Side-chain swaps in a minibinder against coenzyme PQQ synthesis D

A phenylalanine projecting from a helix was the landmark of this site on coenzyme PQQ synthesis D from Oscillatoriales. An 84-residue minibinder surrounded that ring with its first two helices, which also reached neighboring strands and several acidic side chains. All structures here were modeled, and each verdict on binding is a prediction based on a computed interface, with nothing measured.

Target sequence: MNISFTQKVVLTDNFFLAEDEGGIFIVNAQQEGQDFLLDDVAAQMLFALVGSDSIQEAYEDILELEEVDPEVFKNDLLEYIEDLKNDGIIKIIHQKDKLYQEDMVS

Starting binder sequence: SRQERLFKFVETLFREAARLREVLKNDLPRFAELARKYFIYYMTVLRLRFSPAEIEEAKAELRRLVRELADDPDFIATQLALAA

Computed backbone of the complex, before any changes:
Amino acid sequence: MNISFTQKVVLTDNFFLAEDEGGIFIVNAQQEGQDFLLDDVAAQMLFALVGSDSIQEAYEDILELEEVDPEVFKNDLLEYIEDLKNDGIIKIIHQKDKLYQEDMVS
Amino acid sequence: SRQERLFKFVETLFREAARLREVLKNDLPRFAELARKYFIYYMTVLRLRFSPAEIEEAKAELRRLVRELADDPDFIATQLALAA
Repeated sequence: MNISFTQKVVLTDNFFLAEDEGGIFIVNAQQEGQDFLLDDVAAQMLFALVGSDSIQEAYEDILELEEVDPEVFKNDLLEYIEDLKNDGIIKIIHQKDKLYQEDMVS
Repeated sequence: SRQERLFKFVETLFREAARLREVLKNDLPRFAELARKYFIYYMTVLRLRFSPAEIEEAKAELRRLVRELADDPDFIATQLALAA
């Protein structure tokens, strides 16, 4: 709806990915006790999202790694992004469109 | 290519570590704790995507890039300790 595959996902300012003996989780660096445990699928999706320039790139990265139905996975990924956004864990930023500003600065 | 993806993940490592350092600039013990946990997570997922040979090459490149790109000796020392 408001999410385009050209957009990029970033973690909100205080949230970081971490792992210890208890598993993989999202931690609030400034507020203890606000950890979100991730299963392996969630951890892979978020790793790809944060490590990619766009949702499209993250989607293709996971498809190369996993044997999954592309349409089922696409829906799962979008649902996951919406959940994280609604929980305030991520924000979605517009990739810098090609603006005259960028070309003129060079 | 696989090499370009690996370098993007390396670049992301730097970006996320710098963001953590800024958030915890006044709490270096907690920075060190969370940086270690972030690196453990990063290596867990990286091992699922890349071969041991690719990872060792990336670790060597990461050490070089950290030394060349960061002006903060404490940050460099922390990243090298985590990469070892």

1. The starting design was the initial running best, and the first variant added L24W/Y41L. Binder L24 had touched target A29, while Y41 on helix 2 had lain against target L17, A18, E19, I24 and F47 and hydrogen-bonded to the A43 backbone. The variant scored below the start. W24 still met A29, but L41 gave up the A43 bond and the packing against A18 and E19, though it formed a backbone bond with E19. Leucine may have filled this space less well than a ring, but neither swap was tested alone.

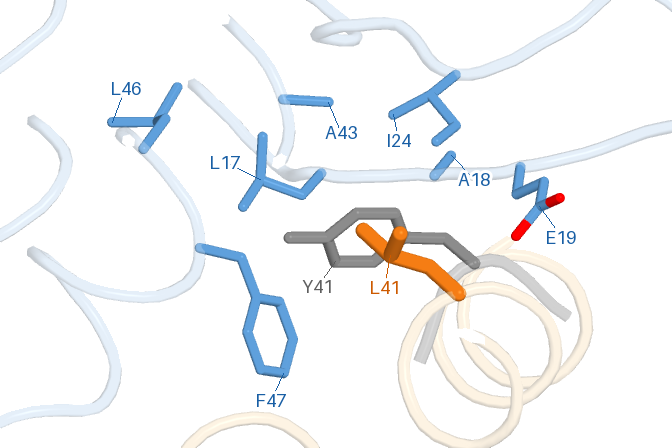
Y41L, with the old side chain gray, the new one orange, and target residues including L17, I24 and F47 blue. Each close-up shows one of several predicted models, with close polar atoms joined by dashes; the text follows the consensus of the predictions, so the two can differ.

2. V45Q replaced a helix 2 valine that had rested against target F47. The result was a far better predicted binder and became the running best. Q45 kept F47 and also reached target Q44. Nearby, binder L48 met Q44 and Y41 gained a hydrogen bond to the F47 backbone, while R49 lost one to Q44. The longer, polar side chain probably suited a spot where an aromatic ring adjoined an amide.

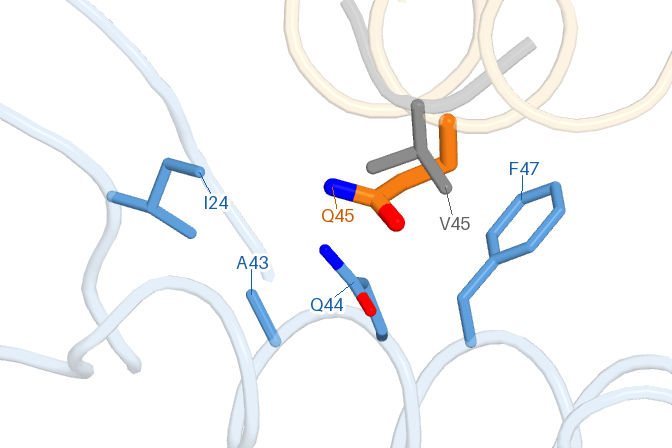
V45Q beside target I24, A43, Q44 and F47.

3. Y41F removed the hydroxyl from a binder tyrosine that now bonded to the backbones of target A43 and F47. The variant scored level with the running best and was not kept. F41 lacked those bonds but contacted target L17, A18, E19, I24 and F47, suggesting that the ring mattered more than the hydroxyl.

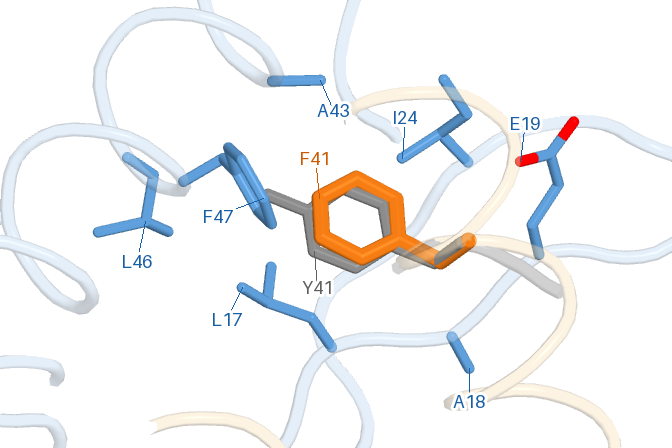
Y41F among target L17, I24, A43 and F47.

4. Binder K37 had touched target A18, formed a salt bridge with D20 and paired backbone to backbone with E19. Its swap, K37H, was computed to be unfavorable. Histidine preserved the pairing and added a hydrogen bond to the E19 backbone, but the salt bridge disappeared. A mostly neutral ring was probably a weak substitute for a positive charge beside this acidic stretch.

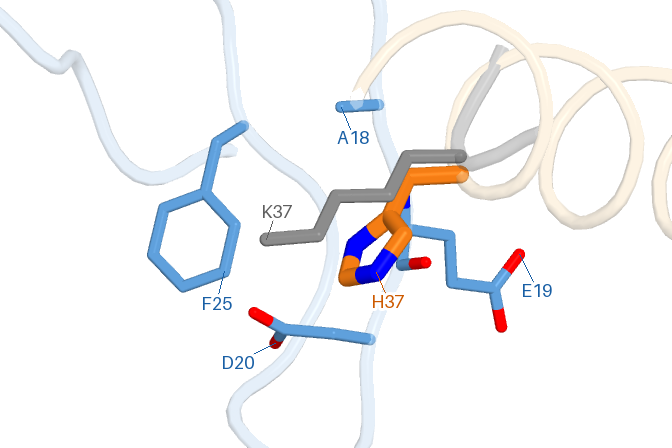
K37H near target A18, E19 and D20.

5. R30K changed a helix 2 arginine that had bonded to the backbones of target N28 and A29 and paired with E32. Predicted binding was about the same, so R30 stayed. Lysine retained only the salt bridge, which implied that the hydrogen bonds contributed little.

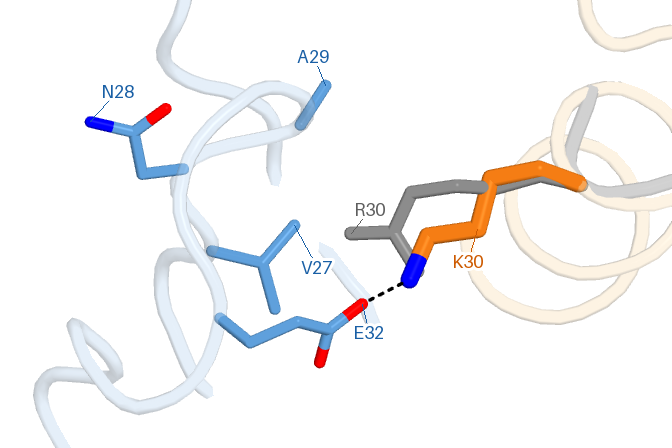
R30K with target N28, A29 and E32.

6. E16G/L20I altered helix 1, where E16 had leaned on target V50 and L20 on target F16. This variant was a poorer predicted binder than the running best. I20 maintained the F16 contact, whereas G16 left V50 and only grazed F16. Glycine removes side-chain packing and tends to destabilize helices, making it the likelier cause, although the swaps came together.

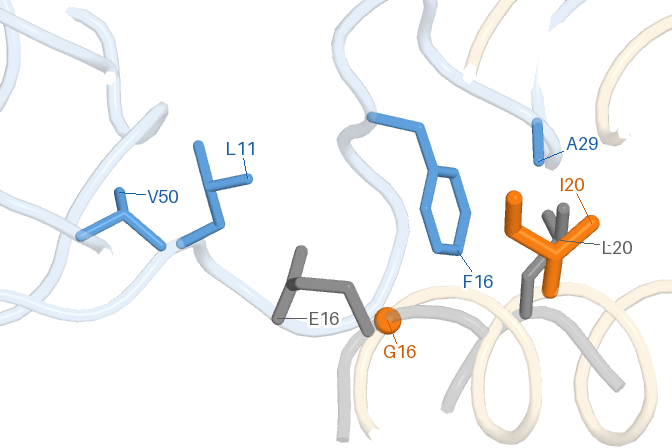
E16G/L20I facing target L11, F16, A29 and V50.

7. In K8F/E16K, the binder exchanged a lysine that had formed salt bridges with target D53 and E57, along with the glutamate beside target V50. The pair scored far below the running best. F8 lay against target G51 and S52, while K16 touched L11 and F16 and bonded to the D13 and F15 backbones. These gains may not have repaid the lost salt bridges and V50 contacts, but each swap's share was unresolved.

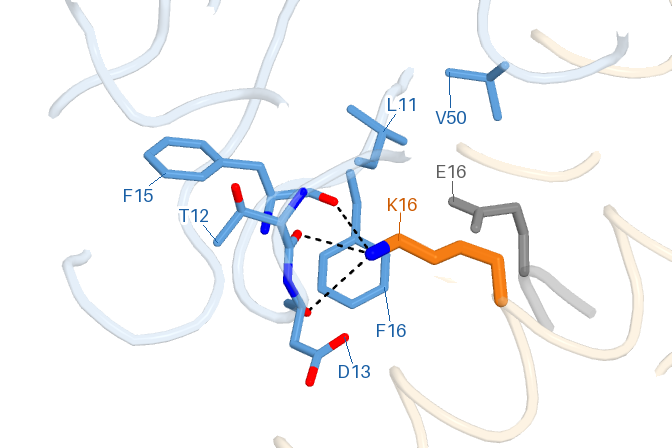
E16K near target L11, D13, F15, F16 and V50.

8. F9S/E16R replaced the binder ring that had covered target F47 and G51, and again changed the neighbor of target V50. The combination was computed to be strongly unfavorable. S9 scarcely reached F47 or G51, and R16 took up the same contacts as K16 had. Lost aromatic packing was a plausible cause, as was the departure from V50.

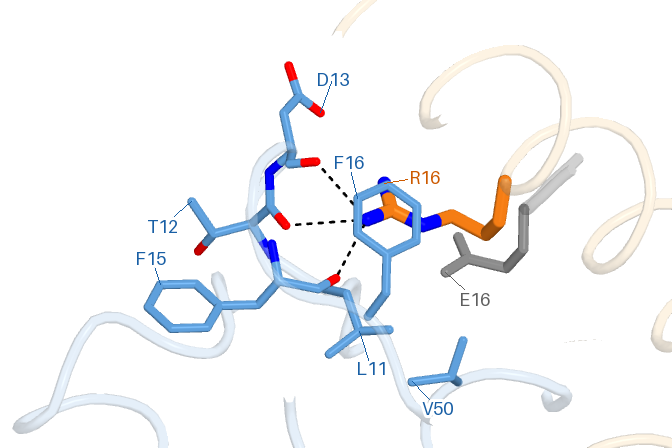
E16R alongside target L11, D13, F15, F16 and V50.

9. R2Y changed a residue at the start of helix 1 that had no lasting contact with the target. The variant scored about even with the running best and was set aside. Tyrosine found no stable partner either, and binder R5 traded target S52 and E57 for E64. Position 2 seemed too peripheral to matter much.

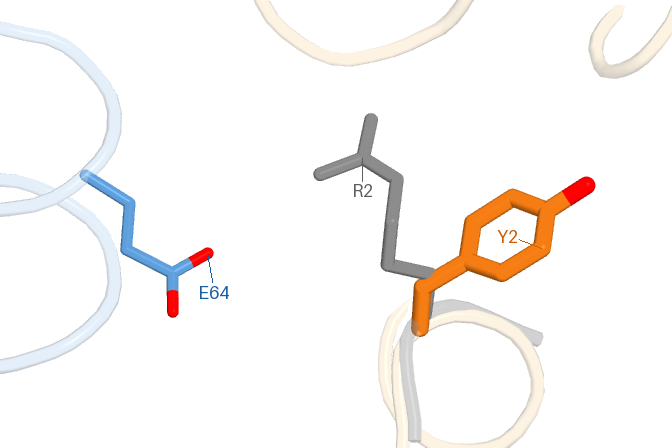
R2Y shown with target E64.

10. F9E placed an acid where the binder's phenylalanine had met target F47 and G51. This single swap gave a far poorer predicted binder. E9 made no persistent contact, and the hydrogen bonds from binder Y41 to target F47 and from T44 to E19 vanished, as did the contact of E16 with target V50. Burying a carboxylate is costly, so this patch probably needed a large nonpolar group, a reading that also fit the F9S variant.

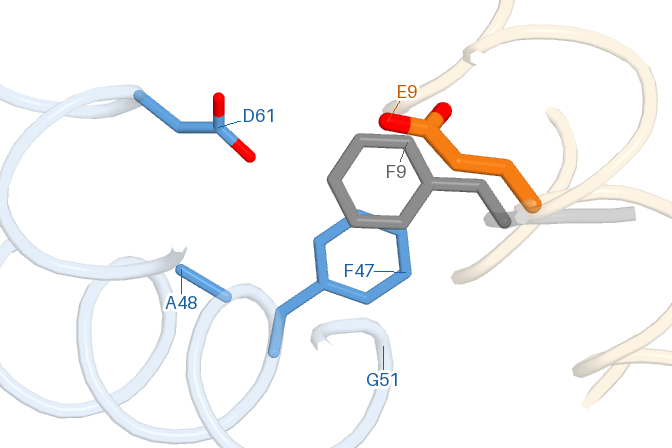
F9E next to target F47, A48, G51 and D61.

11. R49V shortened a helix 2 arginine that had touched target F47 and L65, bonded to the Q44 backbone and formed a salt bridge with D61. It scored below the running best. Valine held on to F47 and L65 but lost the polar links, and binder Q45 and L48 both parted from Q44. Reach and positive charge apparently offered something that nonpolar contact alone did not.

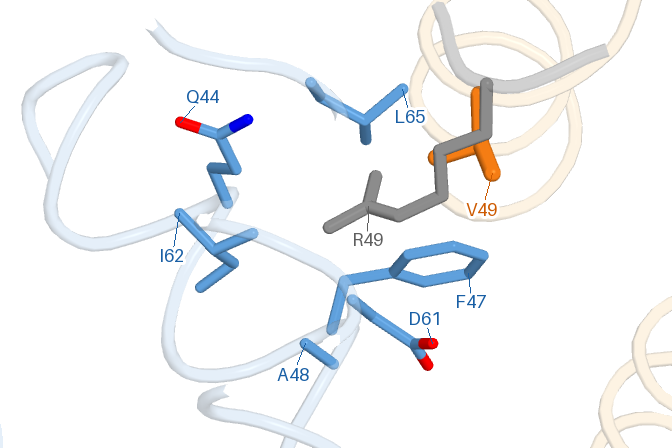
R49V among target Q44, F47, D61 and L65.

12. F9R/R19E changed the binder ring over target F47 and G51, plus an arginine that had rested on target F16 and bonded to the backbones of T12, D13 and F15. The swaps were computed to be highly unfavorable. The complex could not be modeled reliably, so no new contacts could be read. Charge at position 9 may again have been costly, and glutamate cannot donate hydrogen bonds as arginine does, but either explanation remained conjecture.

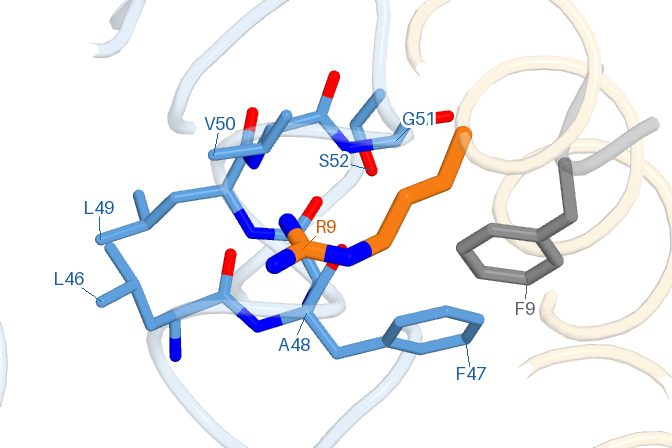
F9R laid onto the earlier design's pose, near target F47, V50 and G51.

13. I40L exchanged a helix 2 residue lying against target E19 for its isomer. The swap was computed to be roughly neutral and was not carried forward. Leucine only brushed E19, so close packing here probably counted for little.

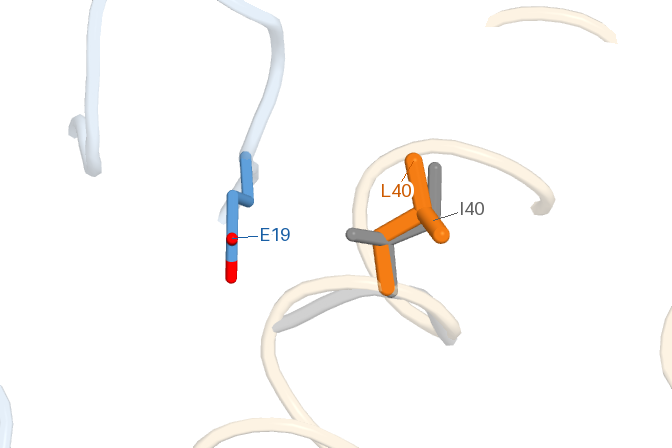
I40L beside target E19.

14. V23Y/Q45T involved both interface helices. Binder V23 had contacted target F16 and Q30, and Q45 had spanned target Q44 and F47. The variant scored far below the running best. Y23 spread onto target D13, N14 and A29 but lost the backbone bond to Q30, while T45 kept only F47. Threonine is short and branched like the original valine, so it may have undone the gain from V45Q, although the bulky tyrosine could also have contributed.

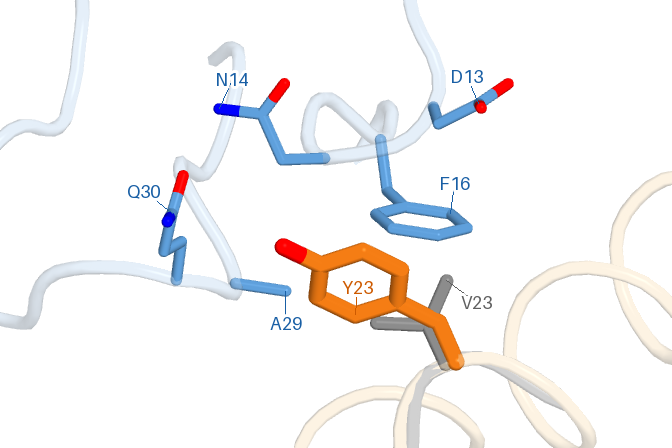
V23Y with target D13, N14, F16, A29 and Q30.

15. R5K/Y41F combined removal of the Y41 hydroxyl, which had bonded to target A43 and F47, with a change to an arginine linked to target S52, E57 and D61. The variant was a comparable predicted binder, leaving the running best in place. K5 formed salt bridges with target D61 and E64, and F41 sat as it had in variant 3. This acidic patch seemed to accept either positive side chain.

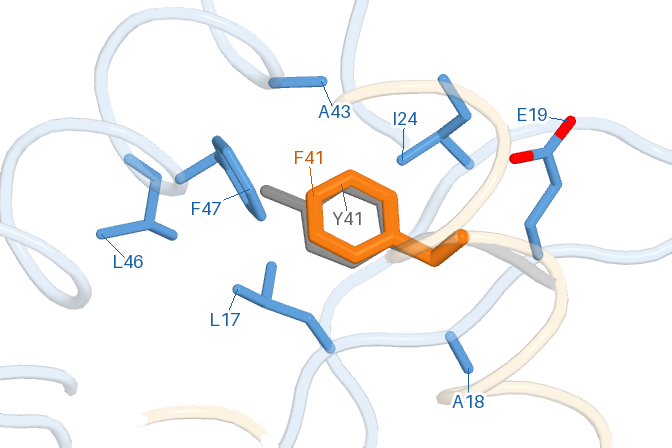
Y41F in the paired variant, with target L17, E19, I24 and F47.

16. L48F enlarged a helix 2 leucine that had settled against target Q44. A poorer predicted binder resulted. The ring made only glancing contact with target Q44 and L65, perhaps because its rigid shape fit this edge less closely than leucine did.

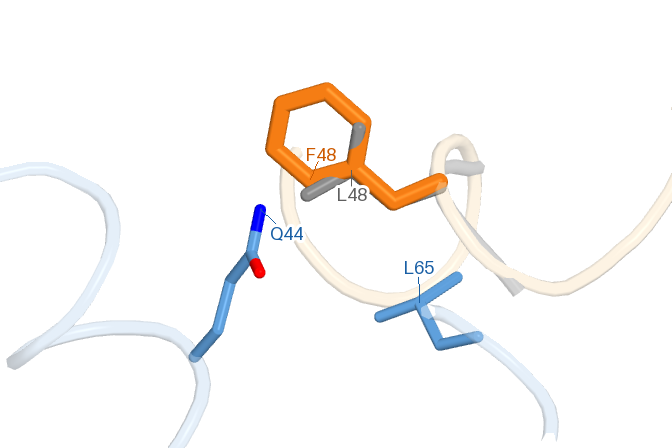
L48F near target Q44 and L65.

17. L20I/A77R joined a swap at the binder leucine touching target F16 with one on helix 4, where alanine had no regular target partner. The pair scored above the running best and replaced it. I20 stayed on F16, R77 made no lasting target contact, and binder L34 shifted from target A29 to F16. Binder R30 and R49 lost their bonds to the target N28 and Q44 backbones, respectively. Closer packing around F16 or distant attraction to the acidic target might have helped, but the contacts did not clearly explain the gain, and neither swap was isolated.

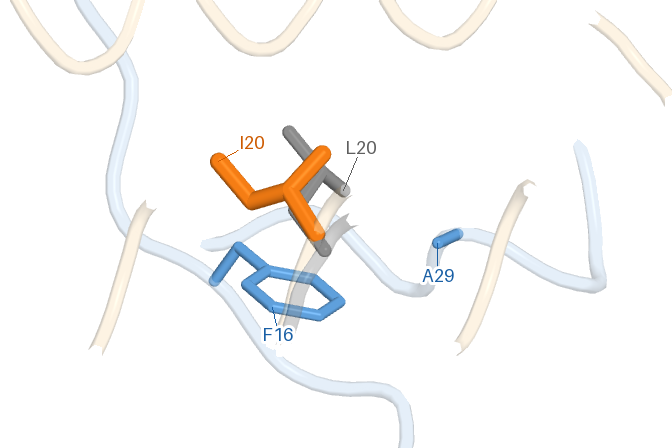
L20I beside target F16 and A29.

The best design overall carried L20I/V45Q/A77R. It was a far better predicted binder than the start, and its interface was modeled with confidence.

Final binder sequence: SRQERLFKFVETLFREAARIREVLKNDLPRFAELARKYFIYYMTQLRLRFSPAEIEEAKAELRRLVRELADDPDFIRTQLALAA

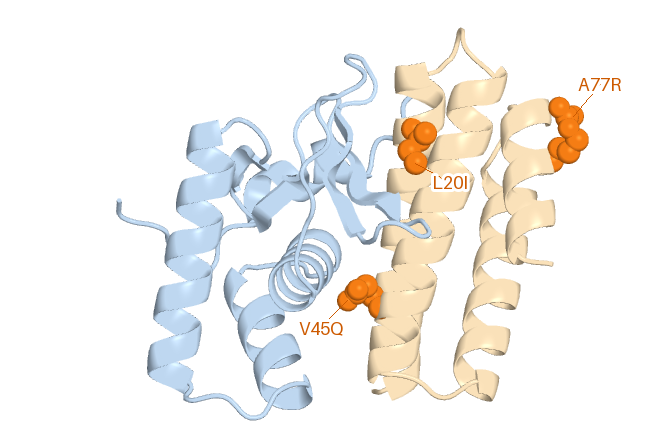
The final complex, with the target pale blue, the binder pale orange and the side chains that differ from the start as orange spheres.

Against this target, the predictions favored a binder that enclosed target F47 with aromatic side chains and met the surrounding polar residues with long ones. That meant phenylalanine at binder position 9, tyrosine or phenylalanine at 41, and glutamine at 45, which reached target Q44 together with leucine at 48. They also favored positive charges opposite target acids, with K37 facing D20, R49 facing D61, and either arginine or lysine at position 5. Support for keeping binder K8, E16, R19 and V23, and for adding I20 and R77, came only from paired swaps. Positions 2, 30 and 40 tolerated the alternatives tried.

The changes to avoid, by these predictions, were a small or charged residue at binder position 9, a short branched one at 45, a bulky ring at 48, and loss of the positive charge at 37 or 49. Extra contacts were no guarantee of better predicted binding, particularly when they came at the expense of existing salt bridges or of the packing around target Q44 and F47.